User: The target is an HTH LytTR-type domain-containing protein from Clostridia, possibly just one domain of it: MCKEKVSDIIYFERTGRKIVMYSRSSEAIAIYGSLAEIYNLLYDEGFEYINKSVVVNFYQVTNIKNNCVKFADGNYIEISRSRRTFIMDKFFDVVK

The starting design is an antibody Fv: VH: QVQLQQSGPELVKPGVSVKISCKASGYTFTFYWTYWVKQRPGQGLEWIGWIQPHNGNTKYNEKFKGKATLTADTSSSTASMQLSSLTSEDSAVYFCARRSLSSFKYWGQGTSVTVSS VL: DIVLTQSPASLAVSLGQRATISCRASESLILLFLNLLNWYQQKPGQPPKLLIYRASNLASGIPARFSGSGSRTDFTLTINPVEADDVATYYCQQTRSETLTFGSGTKLEIK

Backbone model:
Amino acid sequence: MCKEKVSDIIYFERTGRKIVMYSRSSEAIAIYGSLAEIYNLLYDEGFEYINKSVVVNFYQVTNIKNNCVKFADGNYIEISRSRRTFIMDKFFDVVK
Amino acid sequence: QVQLQQSGPELVKPGVSVKISCKASGYTFTFYWTYWVKQRPGQGLEWIGWIQPHNGNTKYNEKFKGKATLTADTSSSTASMQLSSLTSEDSAVYFCARRSLSSFKYWGQGTSVTVSS
Amino acid sequence: DIVLTQSPASLAVSLGQRATISCRASESLILLFLNLLNWYQQKPGQPPKLLIYRASNLASGIPARFSGSGSRTDFTLTINPVEADDVATYYCQQTRSETLTFGSGTKLEIK
């Protein structure tokens, strides 16, 4: 079993009743807890909701383009319309 | 440079309200929640609530609902707490704090509130 | 609410000796493989000062004679060796729950 680091986490996604954690260092893992609990835990470490179902580690985002956050593996996730300005500002704060 | 500067001490009569301010500097105020903590003389620490400055969302400890009201002014980077209908039980030092790494490294200096008859 | 029980309530230790403070939680403090228990030092007239975060991580600027251990529900702060500057009250705190709680405190004195 690999030991997870917070910095290796890419994003969390609510899928039905589960929260799935996606990480650079391991296979995707279903975890206990609500997405709100995860956000409360990590919001001050570069994590933020980009839509109702996804919390992203902005240290893992390579760029934001066309209202999507993009990751190193080429995957991308769309940012909800209501969050666009806040997300752009937070991304620039994180990359500084 | 992260700094939280609180307003000065208050000496007030029972039944009135008081507003304590906490001015943030050295960080982006809207990206971090501001937490409030109470400490009665010679006693431990109680969490009062937090506020998310960018949207005004709050969470209160049930014990303080109706007693404390949290607000934030993003243009001045200032969080405020109003305490209403003061009694002797409200005499305490009140702290604001900012979280980092699931813990509280950054605290205001504290604001003493004394309720006298 | 998660209750944190600290022991002892007060402790007198000779200079140069070891002080050990216990904190027990009413339920597990683990979320996402992290133990969400912090330790603070507080001197009169000052805000709390972070010593240890996430059970065992030494906060920046804190001397290595402070250390934290434990997991899930049982946690320990160790001060070794105790110095005169360590006279203070020590609090554990959990951030596992949205409703944050603190232990009742342990007052450390030099005997």

How does it sit on the target?

Model: Everything I describe, structures and outcomes alike, comes from computer prediction and may differ from real binding. Numbering runs sequentially along each chain, without an antibody scheme. H: and L: mark the binder's heavy and light chains, and unprefixed residues are the target's.

The Fv straddles the target helix running through E37 to L42 and the loop after it. In CDR-L1, L:L31, L:L32, L:L34 and L:L36 surround L41, while L:F33 reaches E4, V6 and I9. H:W33 lies against Y39, N40 and Y43, and H:F31 and H:H54 meet a second helix around F86. Salt bridges join H:R99 to D44, L:R54 to E45 and L:R96 to E37.

User: What does L:L32->E do?

Model: It is predicted to bind much more weakly. This CDR-L1 leucine nestles among F12, I38 and L41, whereas glutamate keeps only L41, and neighbouring L:F33 loses V6. The likely problem is a charge giving up water to sit among hydrophobic side chains. The starting sequence remains the working design, against which each swap is judged.

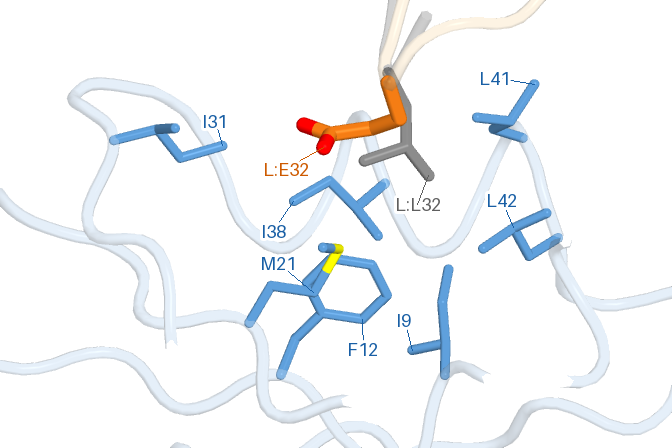
L:L32->E beside the target's F12, I38 and L41, with the old side chain gray, the new one orange and target residues blue. The close-ups each come from a single predicted structure, whose polar contacts are dashed; the description keeps to bonds found in a majority of the models.

User: And H:F31->K?

Model: Predicted affinity is about the same. In CDR-H1, the ring spreads across F86, D89, K90 and D93, and lysine exchanges all that for a salt bridge with D93. Elsewhere, H:R99 loses its D44 salt bridge and its hold on L41, while new backbone hydrogen bonds form to Y43 and D44. These changes may roughly cancel. Phenylalanine stays.

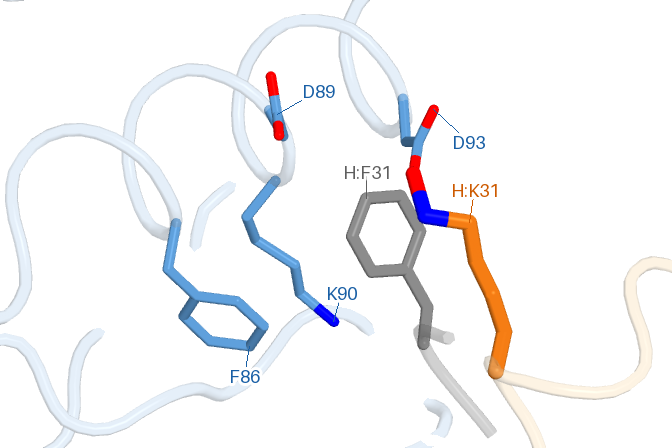
H:F31->K with the target's F86, D89, K90 and D93.

User: How does L:L36->K fare?

Model: Computed binding goes down. Leucine rests against L41 from CDR-L1, while lysine hydrogen-bonds to that residue's backbone. The heavy chain shifts too, gaining backbone hydrogen bonds to K90 and D44 but losing the H:R99 bond to the N40 side chain, the H:Y32 contact with D44 and the H:L101 contact with E45. The new polar links apparently do not repay the lost hydrophobic cover, and the swap is dropped.

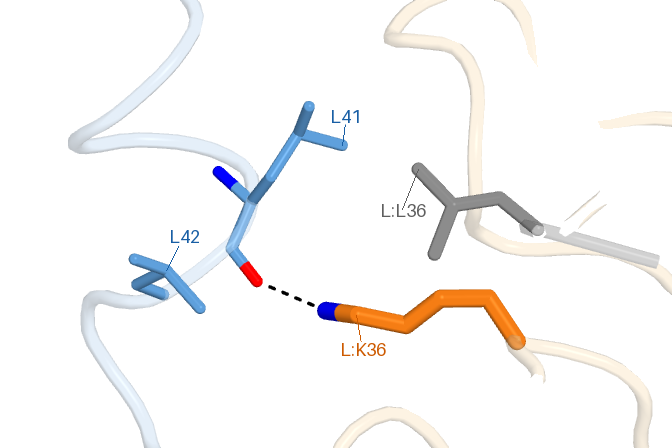
L:L36->K next to the target's L41 and L42.

User: What about H:T28->L?

Model: The predicted effect is neutral. The CDR-H1 threonine hydrogen-bonds to D93, and leucine, lacking a hydroxyl, simply leans on it. Either the bond is worth little or the new contact replaces it. The working design keeps threonine.

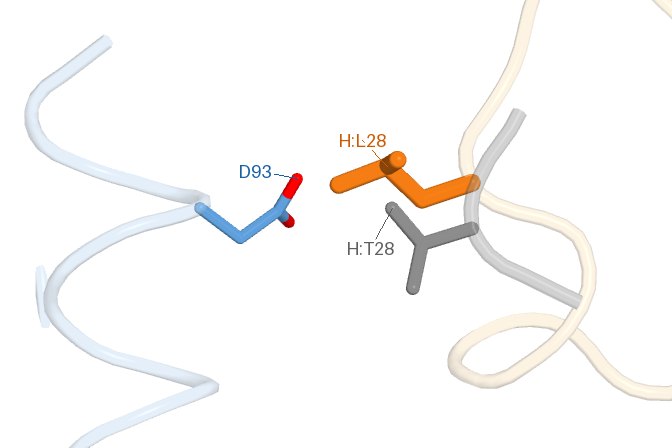
H:T28->L and the target's D93.

User: What happens with H:T30->I?

Model: This design is predicted to bind more tightly. Both threonine and isoleucine only graze F86 from CDR-H1, so the contacts do not explain the gain. A more hydrophobic neighbour might suit that ring, but this is a guess. H:I30 joins the working design.

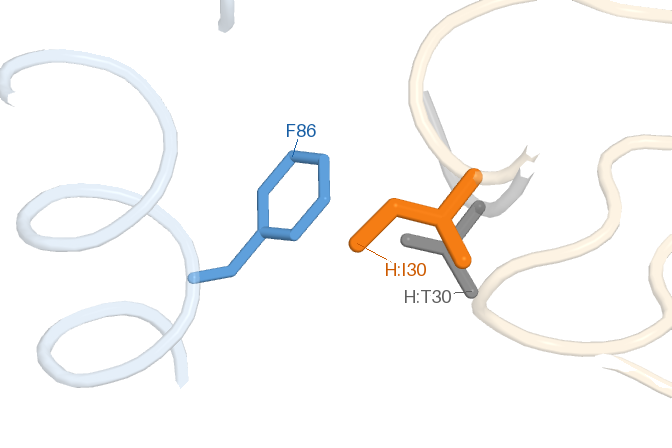
H:T30->I near the target's F86.

User: And H:W33->F on that background?

Model: Computed binding holds about level. Tryptophan in CDR-H1 covers Y39, N40 and Y43. The smaller ring covers only Y43, but the backbone hydrogen bond to Y43 survives and H:Q52 gains a hydrogen bond to Y39. A single ring seems sufficient, though with no advantage the swap is not adopted here.

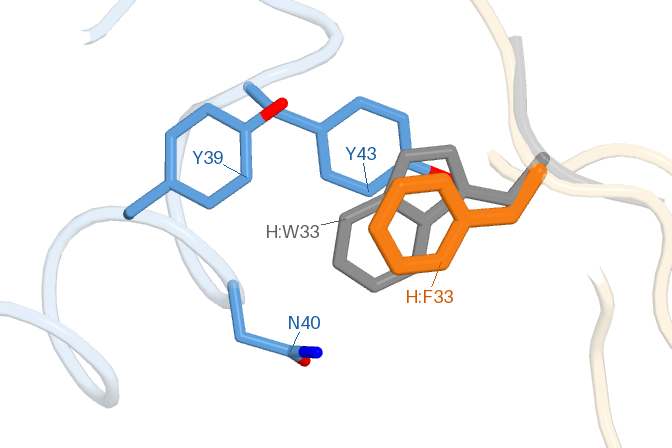
H:W33->F against the target's Y39, N40 and Y43.

User: What does H:R99->K give?

Model: There is no clear change in predicted affinity. This CDR-H3 arginine forms a salt bridge with D44, lies along Y43 and hydrogen-bonds to the backbone of N40 and L41. Lysine keeps all but the L41 bond, and H:L101 adds a backbone hydrogen bond to D44. Exposed carbonyls at a helix end, next to an aspartate, plausibly welcome either positive side chain. The working design is unchanged.

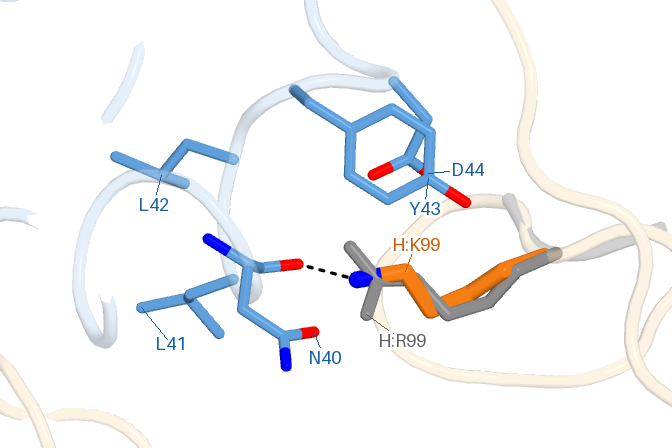
H:R99->K with the target's N40, L41, Y43 and D44.

User: How about H:S100->N + H:S102->Q + L:L32->I + L:F33->R?

Model: Together they give a predicted loss. In CDR-H3, H:N100 retains serine's backbone hydrogen bond to D44. H:Q102 goes from serine's faint contact with L41 to resting against it and hydrogen-bonding with its backbone, with D44 and with E45. In CDR-L1, L:I32 keeps F12 and L41 and adds I38, while L:R33 keeps E4 but loses the M21 contact that phenylalanine has in the working design.

Beyond the swaps, L:L34 leaves L41, the salt bridge from L:R96 to E37 breaks, and L:E98 comes close to E37, like charge against like. That disruption may outweigh the new bonds, but no single swap can be blamed. None is kept.

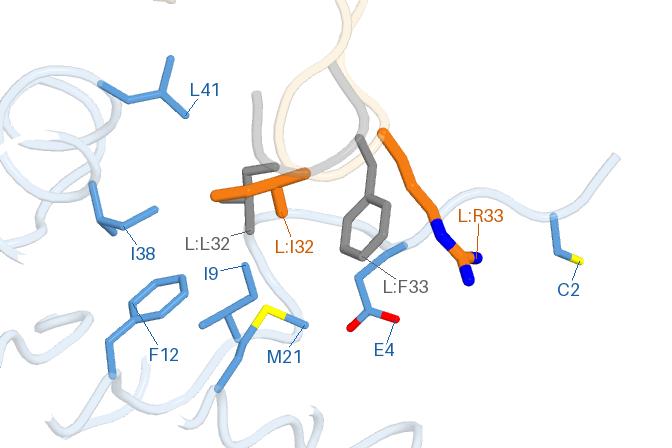
L:L32->I + L:F33->R among the target's E4, F12, M21, I38 and L41.

User: What does H:T28->A do?

Model: Predicted affinity hardly moves. Alanine loses the hydrogen bond to D93 and scarcely reaches it. Since leucine is also tolerated, that bond appears dispensable, perhaps because water serves the aspartate equally well. Threonine remains.

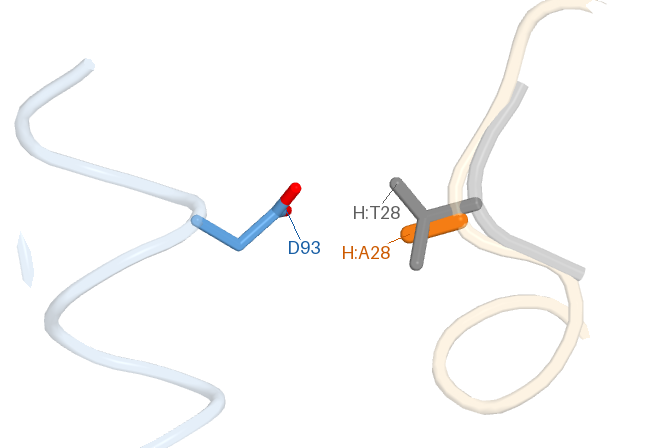
H:T28->A beside the target's D93.

User: And H:S102->R?

Model: The predicted effect is strongly negative. Serine in CDR-H3 only brushes L41, whereas arginine lies against it, makes a backbone hydrogen bond to D44 and forms a salt bridge with E45. These contacts look favourable and do not account for the loss. Crowding or partial burial of the charge could be responsible. The design with H:Q102 also has lower predicted affinity, though its other swaps cloud the comparison. Serine stays.

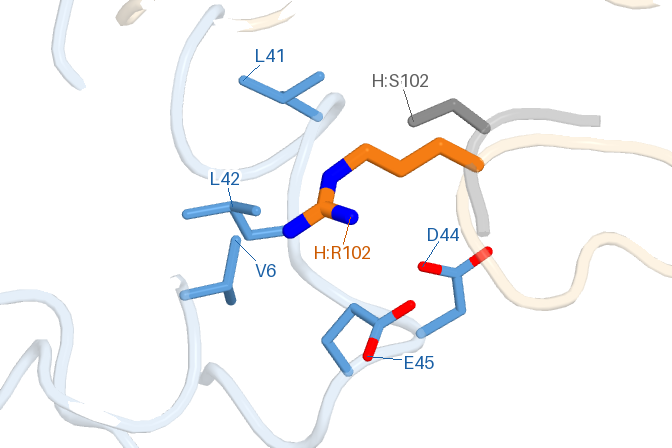
H:S102->R with the target's L41, D44 and E45.

User: How does H:H54->V turn out?

Model: Computed binding is essentially unchanged. The CDR-H2 histidine sits against F86, which the shorter valine only skims, and L:L34 also slips off L41. Close contact with F86 seems unnecessary from this position. The swap is not carried forward.

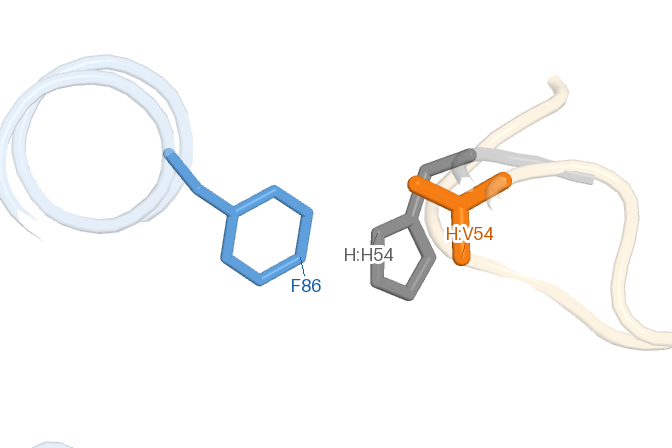
H:H54->V near the target's F86.

User: And H:H54->Y?

Model: It is predicted to bind about as tightly as the working design. Tyrosine meets F86 as histidine does. With a larger ring and a small branched side chain both accepted, the position looks permissive. Histidine is retained.

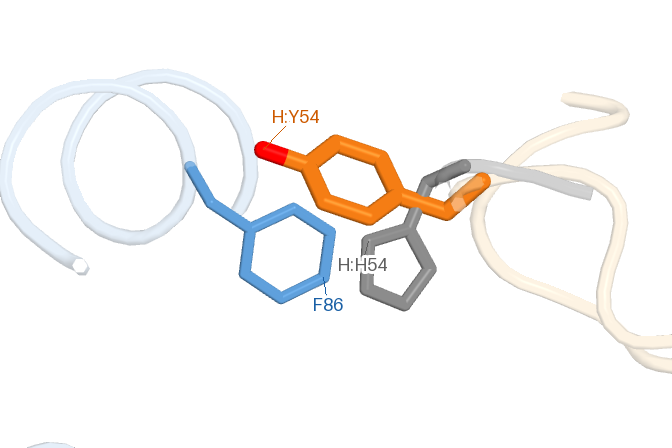
H:H54->Y against the target's F86.

User: What comes of H:Y35->A?

Model: Predicted affinity is lower. This CDR-H1 tyrosine has only a glancing contact with Y43, and alanine has no lasting target contact. H:R99 also loses its contact with Y43, which suggests that the tyrosine helps position its neighbours. The working design keeps it.

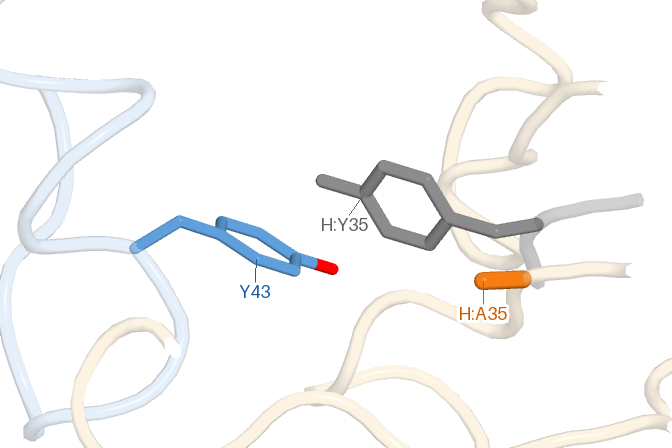
H:Y35->A and the target's Y43.

User: What about H:W33->F + H:R99->K + H:L101->R + L:I30->P?

Model: The combination brings a predicted gain. Here H:F33 keeps all of tryptophan's contacts with Y39, N40 and Y43. H:K99 likewise matches arginine, including the D44 salt bridge and the bonds to the N40 and L41 backbone. In CDR-H3, H:R101 lies against E45 as leucine does and adds a backbone hydrogen bond to D44, while H:S100 loses its own. H:Y32 gains contact with Y43, and H:Q52 hydrogen-bonds to Y39. Neither isoleucine nor proline at L:30 has a persistent target contact.

The first two swaps are neutral separately, so the gain may come from the other two or from the mixture. Arginine could suit the acidic loop, and proline could stiffen CDR-L1, but neither is tested alone. All four enter the working design.

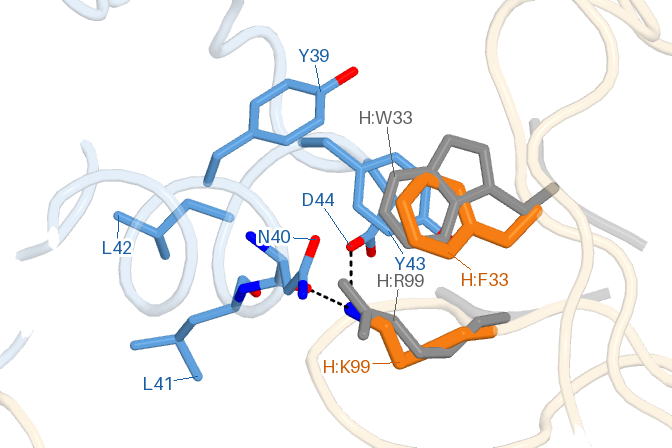
H:R99->K + H:W33->F with the target's Y39, N40, L41, Y43 and D44.

User: And H:I30->R?

Model: Computed binding goes up. In the current working design, this CDR-H1 isoleucine rests against F86. Arginine trades that for a salt bridge with D89, on the same helix. Its length and charge probably let it use an acidic partner that threonine and isoleucine cannot, so any benefit of isoleucine does not imply that the position must be hydrophobic. The swap is kept.

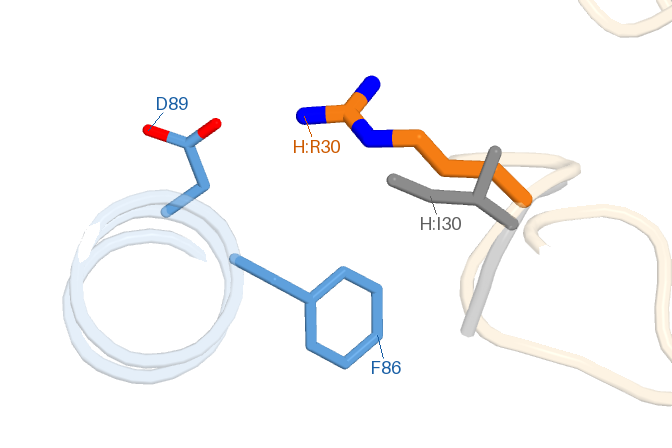
H:I30->R with the target's F86 and D89.

User: Which design is best overall?

Model: The one that carries H:T30->R + H:W33->F + H:R99->K + H:L101->R + L:I30->P relative to the start. It is predicted to bind much more tightly than the starting design, and its interface is modelled with confidence.

Its sequence is: VH: QVQLQQSGPELVKPGVSVKISCKASGYTFRFYFTYWVKQRPGQGLEWIGWIQPHNGNTKYNEKFKGKATLTADTSSSTASMQLSSLTSEDSAVYFCARKSRSSFKYWGQGTSVTVSS VL: DIVLTQSPASLAVSLGQRATISCRASESLPLLFLNLLNWYQQKPGQPPKLLIYRASNLASGIPARFSGSGSRTDFTLTINPVEADDVATYYCQQTRSETLTFGSGTKLEIK

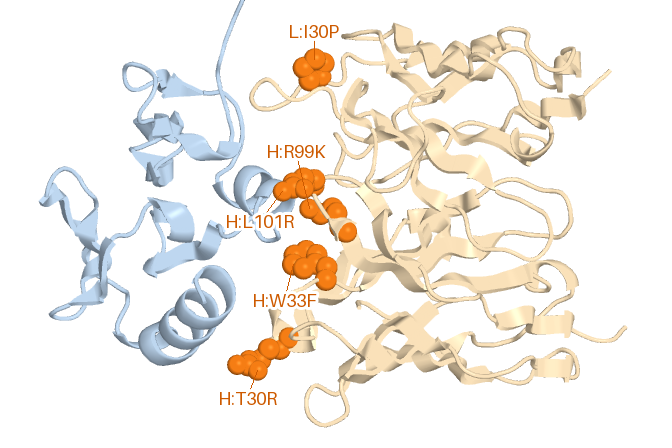
The whole final complex, with the target pale blue, the binder pale orange and side chains that differ from the start as orange spheres.

User: So what does this target want from a binder?

Model: The predictions favor hydrophobic cover around L41 and F12, supplied by the CDR-L1 leucines. Glutamate at L:32 and lysine at L:36 are both swaps to avoid.

Around Y39, N40 and Y43, they favor an aromatic side chain at H:33, either tryptophan or phenylalanine, with H:Y35 kept as likely support. H:99 does equally well with arginine or lysine facing D44 and the end of the helix.

Positive charge appears to help where it is well placed. H:R30 opposite D89 is the clearest case, and the best design also pairs L:R54 with E45 and L:R96 with E37, and sets H:R101 beside E45. Yet arginine at H:102 brings a large predicted loss despite its salt bridge, so serine is the safer choice there. H:28 and H:54 tolerate varied side chains, and H:31 accepts phenylalanine or lysine. Overall, the predictions favor keeping the hydrophobic patch covered and its supporting residues intact, with positive side chains reaching the acidic residues around it.